# Mutating a minibinder against KaiB

The target is the circadian clock protein KaiB from Myxococcia.

Target sequence: MANRYELELFVVGHSAKAERAESNLRRLCEARLAGRYDLRVTDVLEDAEAAEEANIIATPTLLRRAPLPVRMVVGDLSHRGALLRGLGLEDSDSDGDGDGDSDEVCSDE

Starting binder sequence: SISKKEFEERYDSIKSKIEASNSDKEKMSLAKELAKLMEKYGPEYGVEAHTIKFPNGLTIDFAFASAN

Structure prediction before any mutation:
């Protein structure tokens, strides 16, 4: 399987915001990444060490561990444009990511 | 609580410090402050998506719904 997305959603407990973030994320992933993603939902109350290792700064947070580079999307993930941008899935409605430098080296310049 | 004007001033201040910094550690600390501010007041005042790029290659997007 090429282009496999490894995604982890960090939440704290069972808040409405956490449930909304997971629902929004799963729906988008099934629509755009069906068969090409793994999603783990990590509750910080159950595994605080995982959140520390990932440098989680708030919850809910989506962490894209693969493909590189690592990306984080903070919030309840209800803003589809930002979620698509954070996952690297923008097609034609991006607001600054659509062309120009997509084939440039993005390491340290 | 704080006013919308005060929220916007704090938001812009933190954003400017993030943009001026070239330190992963400093940007992360500022990103934590921004996340707390947006979490506490973002639903009330509405904020746009925001992206922070780190020298180490990490990208953080802030994706809170605009409530208003």
């Amino acid at each position: 399987m090429a282009n496999r997305y490894e995604l982890e959603l960090f939440v704290v407990g069972h808040s409405a915001k956490a449930e909304r973030a997971e629902s929004n994320l799963r729906r988008l992933c099934e629509a755009r990444l069906a068969g090409r993603y793994d999603l783990r939902v990590t509750d910080v109350l159950e595994d605080a060490e995982a959140a520390e290792e990932a440098n989680i700064i708030a919850t809910p947070t989506l962490l894209r561990r693969a493909p590189l580079p690592v990306r984080m999307v903070v919030g309840d993930l209800s803003h589809r444009g930002a979620l698509l941008r954070g996952l690297g899935l923008e097609d034609s409605d991006s607001d600054g990511d659509g062309d120009g430098d997509s084939d440039e080296v993005c390491s340290d310049e | 609580s704080i006013s919308k004007k005060e929220f916007e001033e704090r938001y812009d201040s933190i954003k400017s410090k993030i943009e001026a910094s070239n330190s992963d550690k400093e940007k992360m600390s500022l990103a934590k402050e921004l996340a707390k501010l947006m979490e506490k007041y973002g639903p009330e005042y509405g904020v746009e998506a925001h992206t922070i790029k780190f020298p180490n290659g990490l990208t953080i997007d802030f994706a809170f719904a605009s409530a208003n």

None of these binders was made or assayed, so every structure and binding effect described here is a prediction.

## The binder's second helix and second strand

Computationally, the binder carrying K40I bound comparably to the starting sequence, which remained the parent. Neither lysine nor isoleucine at this site in the second helix made a lasting contact with KaiB, which probably explains the indifference.

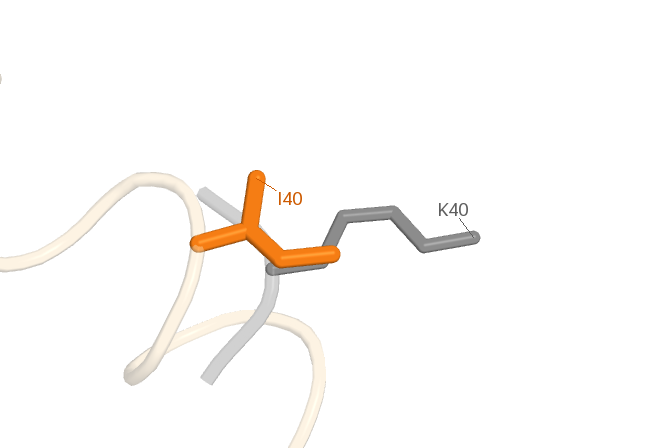
K40I, with no target residue near enough to draw; close-ups show old side chains in gray, new ones in orange and target residues in blue. Dashes in these pictures mark polar contacts in a single prediction; the discussion ignores those that don't recur across predictions.

Together, M28S, A35L and D61L were a large predicted loss for binding. In the parent, helix residue Met28 had rested against the target's Ile57, while Ala35 grazed Ile57 and Ala58. Strand residue Asp61 had paired its backbone with KaiB's Met72 and Val74 and formed a salt bridge with Arg85. The mutant could not be placed reliably, leaving the cause open.

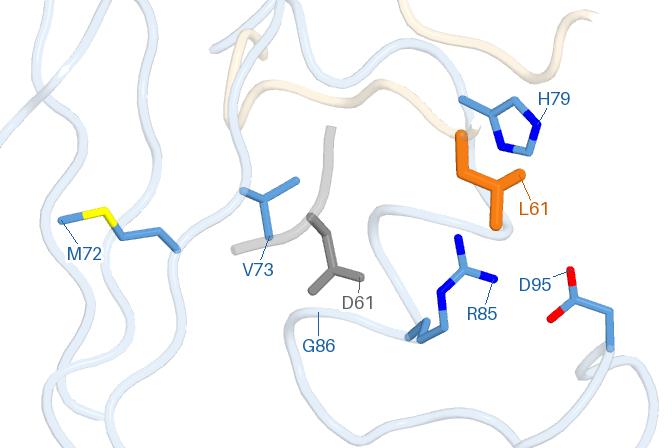
D61L overlaid on the earlier pose, near target Met72, Val73 and Arg85.

With K15S, T51S, D61I and F62L, the modelled association seemed to improve, and this design became the parent sequence. Ile61 kept the backbone hydrogen bonds and replaced the salt bridge with packing against the target's Arg85, so that charge pair was dispensable. Isoleucine suits strands and can lie along arginine's hydrocarbon stem. Leu62 met KaiB's Val74 as phenylalanine had, Ser51 lost threonine's faint contact with Arg85, and position 15 stayed off the interface. No single mutation can be credited.

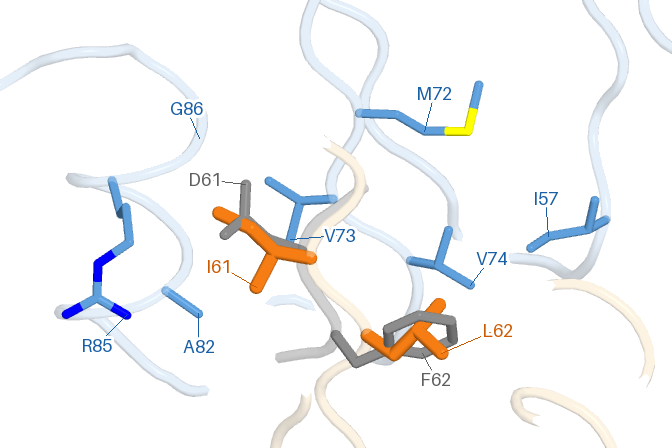
D61I and F62L with target Met72, Val73, Val74 and Arg85.

## The second strand and the binder's loops

The binder bearing E48Q, L58V and F64Y was predicted to stick better than its parent, and replaced it. The pose shifted, but the partners stayed the same: loop residue 48 brushed the target's His79, strand residue 58 lay against Val70, and the ring at loop position 64 covered Gly75. These contacts do not explain the gain.

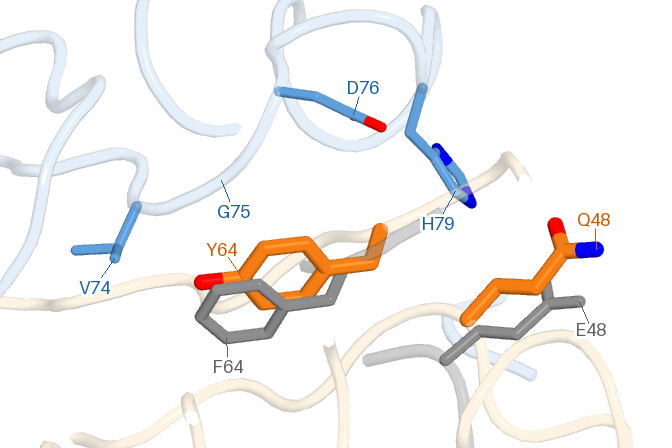
F64Y and E48Q with target Val74, Gly75, Asp76 and His79.

The L62I, Y64D variant's engagement with KaiB likely faded sharply, and no reliable complex was predicted. The binder's Leu62 had contacted the target's Val74, and Tyr64 had covered Gly75. Glycine leaves exposed backbone on which a ring can lie. Aspartate offers no such face and would put negative charge near KaiB's Asp76, though the altered branching at binder position 62 may also have mattered.

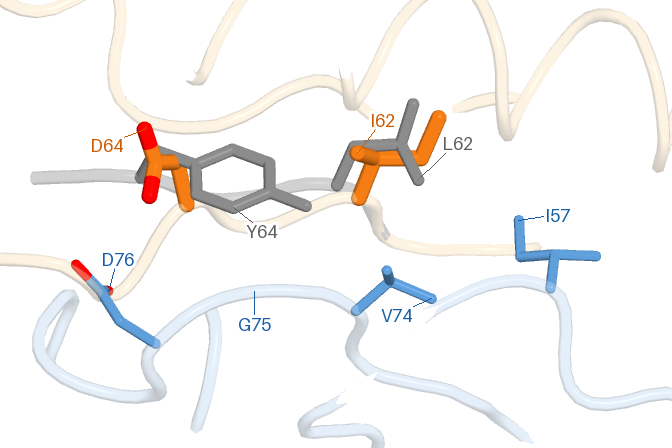
Y64D and L62I overlaid on the earlier pose, with target Val74, Gly75 and Asp76.

Computationally, the binder carrying M28A, I61Y, L62F and S66P bound far less favorably than the parent, with no trustworthy placement. Ile61 had nestled among the target's Val73, Ala82 and Arg85, where tyrosine may be too large. Alanine also shortened the side chain that had reached KaiB's Ile57, and proline constrained the loop near Asp76 and Ser78. Phe62, already present in the starting binder, was a less obvious suspect.

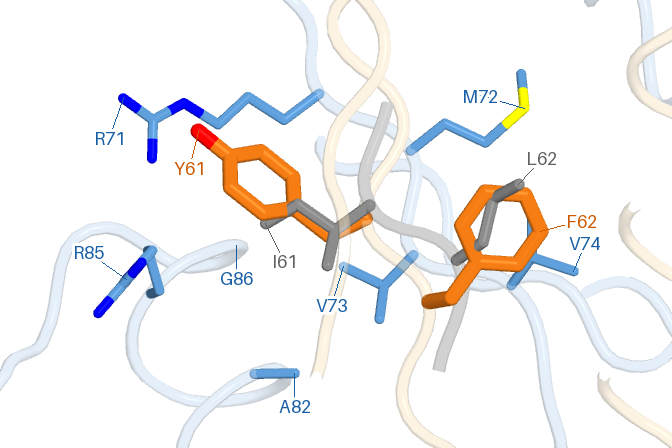
I61Y and L62F with target Val73, Val74, Ala82 and Arg85.

M28N with A65L was a large computed loss for binding, leaving the complex uncertain. Asparagine is a short, polar substitute for the methionine that had met the target's Ile57. Leucine added bulk where the binder's Ala65 had already fitted against KaiB's His79. Either could have been responsible.

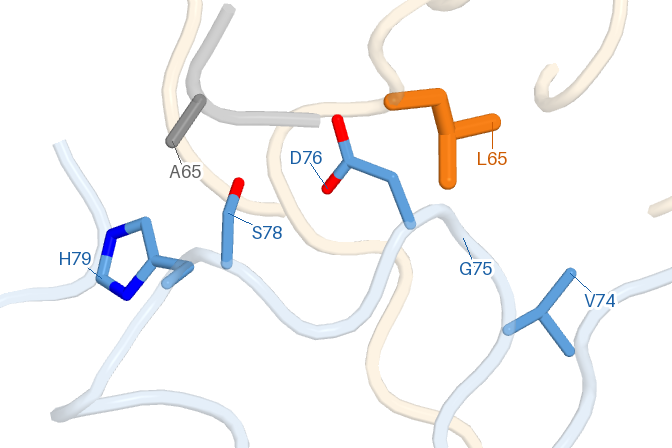
A65L overlaid on the earlier pose, beside target Asp76, Ser78 and His79.

With K53E and N56A, the predicted association appeared to improve, and both entered the parent sequence. Position 53, in the first strand, made no stable target contact before or after, while loop residue Ala56 now skimmed KaiB's Pro69. Elsewhere, the binder's Met28 gained the target's Asn55, and Val58 eased away from Val70. The benefit may have been indirect, through charge or loop shape.

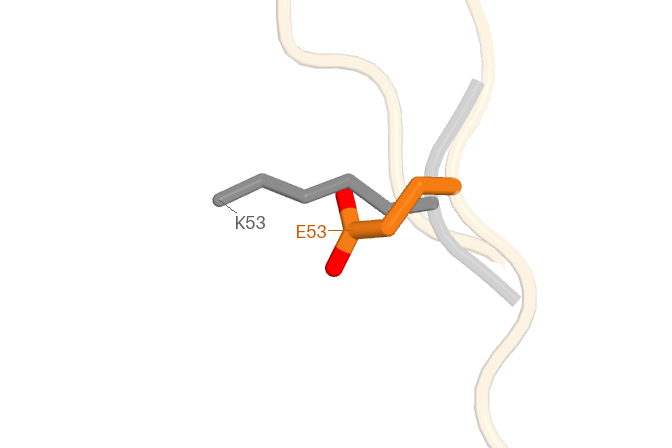
K53E, with no target residue close enough to be shown.

## Around KaiB's Gly75 and His79

The binder bearing A63I and Y64I was expected to stick far worse than the parent, and found no convincing position on the target. Ala63, in the second strand, had hydrogen-bonded through its backbone to KaiB's Val74 while fitting against His79. Isoleucine could have crowded that spot, and the second mutation removed the ring from the target's Gly75.

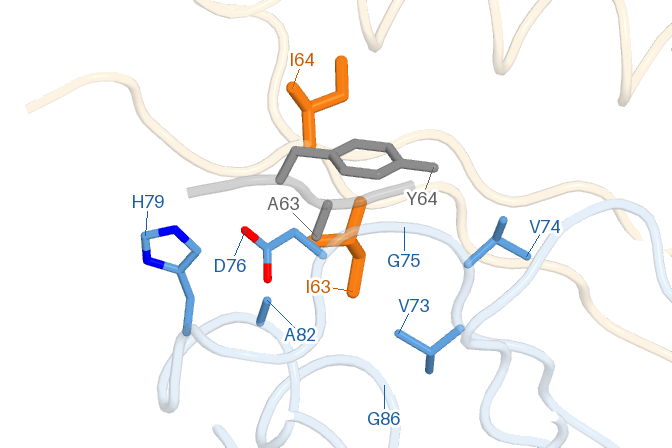
A63I and Y64I with target Val74, Gly75, His79 and Ala82.

The A49K, I60E, A63K, A65E variant's engagement likely fell steeply, with no dependable model of the complex. All of these mutations put charges at nonpolar sites: the binder's Ile60 had lain against the target's Met72, and the three alanines had bordered His79, with Ala65 also touching Ser78. Burying charges costs them their water, a plausible reason for the result.

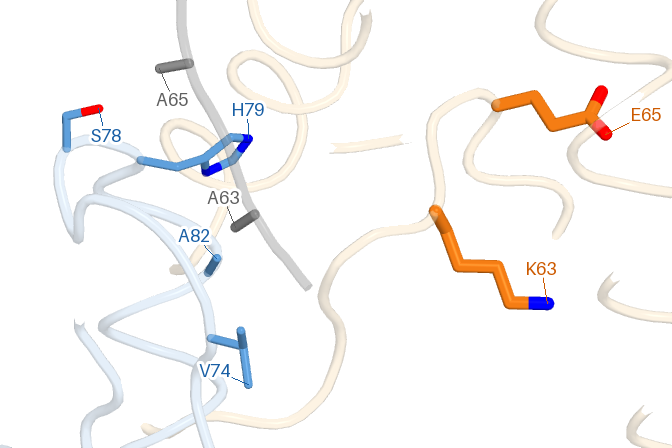
A63K and A65E overlaid on the earlier pose, with target Val74, Ser78 and His79.

Computationally, the binder carrying A49I and Y64I bound much less favorably than the parent. In the first strand, Ile49 reached the target's Ala82, whereas alanine had only brushed His79. Ile64 contacted KaiB's Val74 instead of Gly75. The binder's Ala65 gained a backbone hydrogen bond to His79 but stopped packing against that residue and Ser78. The new contacts apparently did not repay those lost.

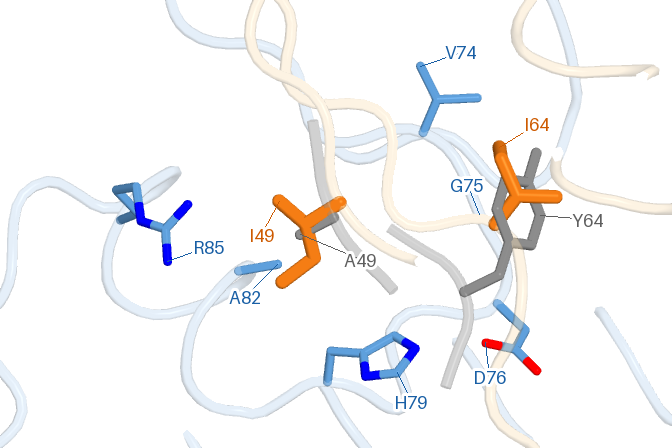
Y64I and A49I with target Val74, Gly75, His79 and Ala82.

The combination of M28D, V58W, A63W and A65S was a severe predicted loss for binding, and its placement was unresolved. Tryptophans replaced the binder's Ala63, close against the target's His79, and Val58, at the edge of Val70. Aspartate removed the methionine that had met KaiB's Asn55, and serine added polarity beside Ser78 and His79. Crowding at binder position 63 was one plausible cause among several.

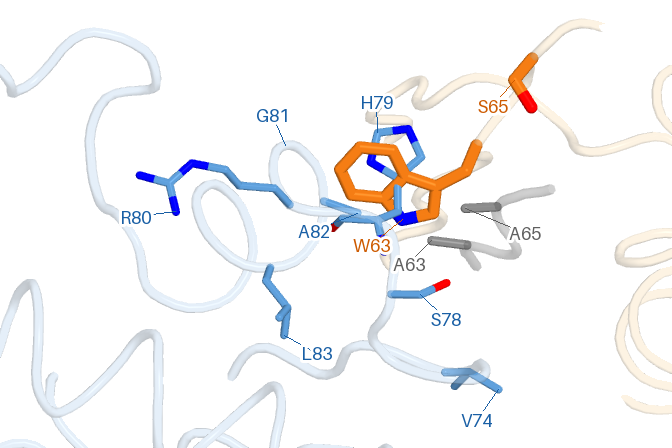
A63W and A65S overlaid on the earlier pose, with target Val74, Ser78, His79 and Ala82.

With A63I alone, the modelled association seemed to deteriorate drastically, and no credible complex emerged. This mutation was therefore sufficient for a large loss. Alanine's methyl group had fitted against the target's His79 while its backbone paired with Val74, so a larger side chain probably pushes the strands apart. That reading also fits the lysine and tryptophan designs.

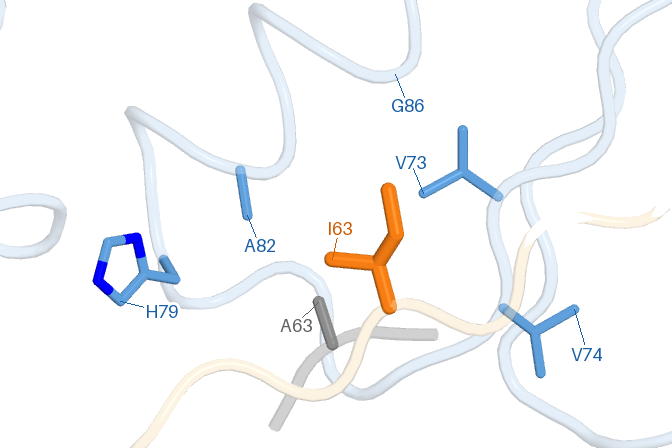
A63I with target Val73, Val74, His79 and Ala82.

The binder bearing A31Y, E39R, I61Y and A65Y was predicted to stick much worse than the parent and could not be positioned with confidence. Helix residue Glu39 had formed a salt bridge with the target's Lys17, which arginine would tend to repel. The tyrosines added bulk where the binder had met KaiB's Ile57, Arg85, and Ser78 and His79, respectively. Repulsion and crowding could not be separated.

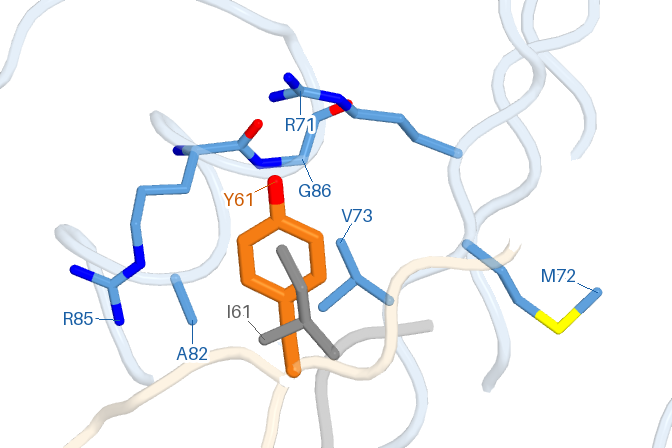
I61Y overlaid on the earlier pose, with target Met72, Val73, Ala82 and Arg85.

The M38I, Y64I variant's engagement likely weakened greatly, its computed placement being unreliable. Helix residue Met38 had made no persistent target contact, so suspicion fell on losing the binder's Tyr64 from KaiB's Gly75, although an effect on the binder's fold remained possible.

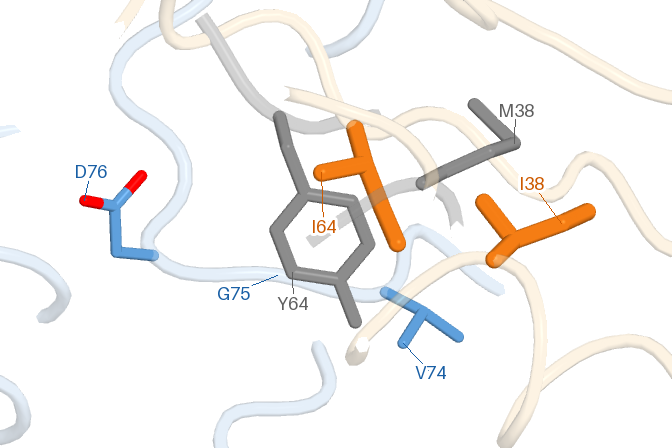
Y64I and M38I with target Val74, Gly75 and Asp76.

Computationally, the binder carrying only A49I bound favorably compared with the parent, and took its place. Where alanine had hardly reached the target's His79, isoleucine pressed against both His79 and Ala82, presumably filling spare room. This came despite the binder's Ala63 losing contact with His79, and Ala65 with Ser78. It also showed that Y64I had driven the earlier loss when paired with A49I: a helpful mutation can be masked by its companion.

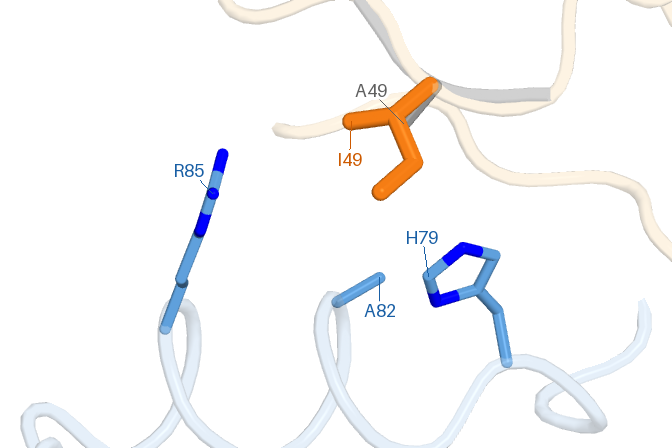
A49I with target His79, Ala82 and Arg85.

Y64F with A65V was a predicted loss for binding, though a more moderate one. Phe64 still covered the target's Gly75 and also touched Val74. Val65 kept alanine's backbone hydrogen bond to KaiB's Asp76 and its contact with His79, but the binder's Ile49 lost Ala82. Valine may have displaced it, or the missing tyrosine hydroxyl may have mattered.

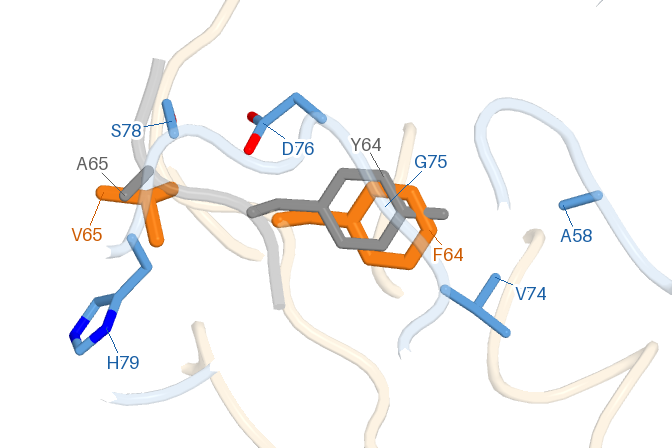
A65V and Y64F with target Val74, Gly75, Asp76 and His79.

With A56D, L62E, A65T and S66Y, the predicted association seemed to worsen greatly, and no secure pose was found. Glutamate put a charge where the binder's Leu62 had met the target's Val74, and tyrosine replaced the serine hydrogen-bonded to Asp76. Threonine added bulk beside KaiB's His79, and aspartate added charge near Pro69. Their separate effects were unknown.

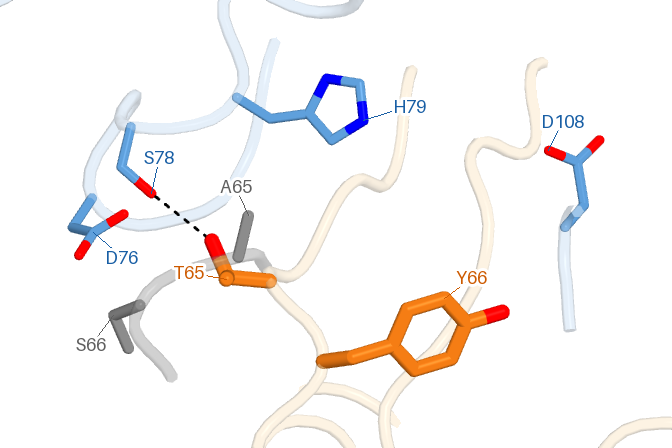
A65T and S66Y overlaid on the earlier pose, with target Asp76, Ser78 and His79.

## What KaiB wants from a binder

The best design carried K15S, E48Q, A49I, T51S, K53E, N56A, L58V, D61I, F62L and F64Y. It was predicted to bind far better than the starting binder, with a confidently modelled interface.

Final binder sequence: SISKKEFEERYDSISSKIEASNSDKEKMSLAKELAKLMEKYGPEYGVQIHSIEFPAGVTIILAYASAN

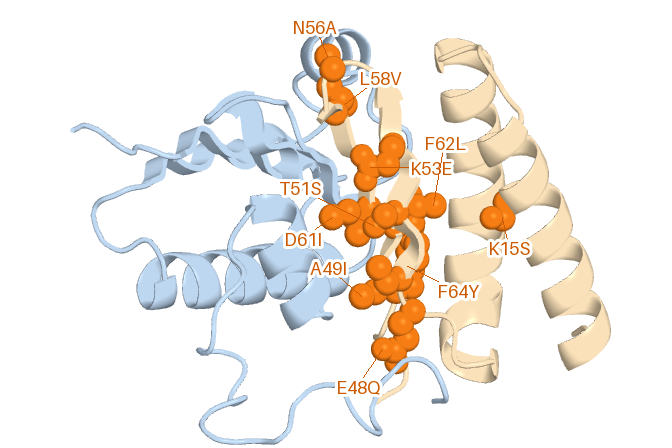
The final complex, with KaiB in pale blue, the binder in pale orange and the mutated side chains as orange spheres.

The predictions favor a binder that pairs with KaiB's strand, using the backbone of Thr59, Ile61 and Ala63 to hydrogen-bond with the target's Val70, Met72, Val74 and Asp76. Along it they favor medium hydrophobic side chains: binder Ile60 against Met72, Ile61 against Val73 and Arg85, and Leu62 against Val74.

The clearest preferences are alanine at binder position 63, isoleucine at 49 to reach KaiB's His79 and Ala82, and a ring at 64 over Gly75, with tyrosine in the best design. A small residue at binder position 65 beside His79 also appears favored. Supporting contacts, none tested alone, join binder Ser66 to target Asp76, Gln48 to His79, Glu39 to Lys17, Lys32 to Ile57 and Met28 to Asn55.

The predictions argue most directly against isoleucine at binder positions 63 and 64. On the weaker evidence of combined mutations, they also discourage bulk at 65, tyrosine at 61, charges at 60, 62 or 63, shortening Met28 and reversing the charge of Glu39.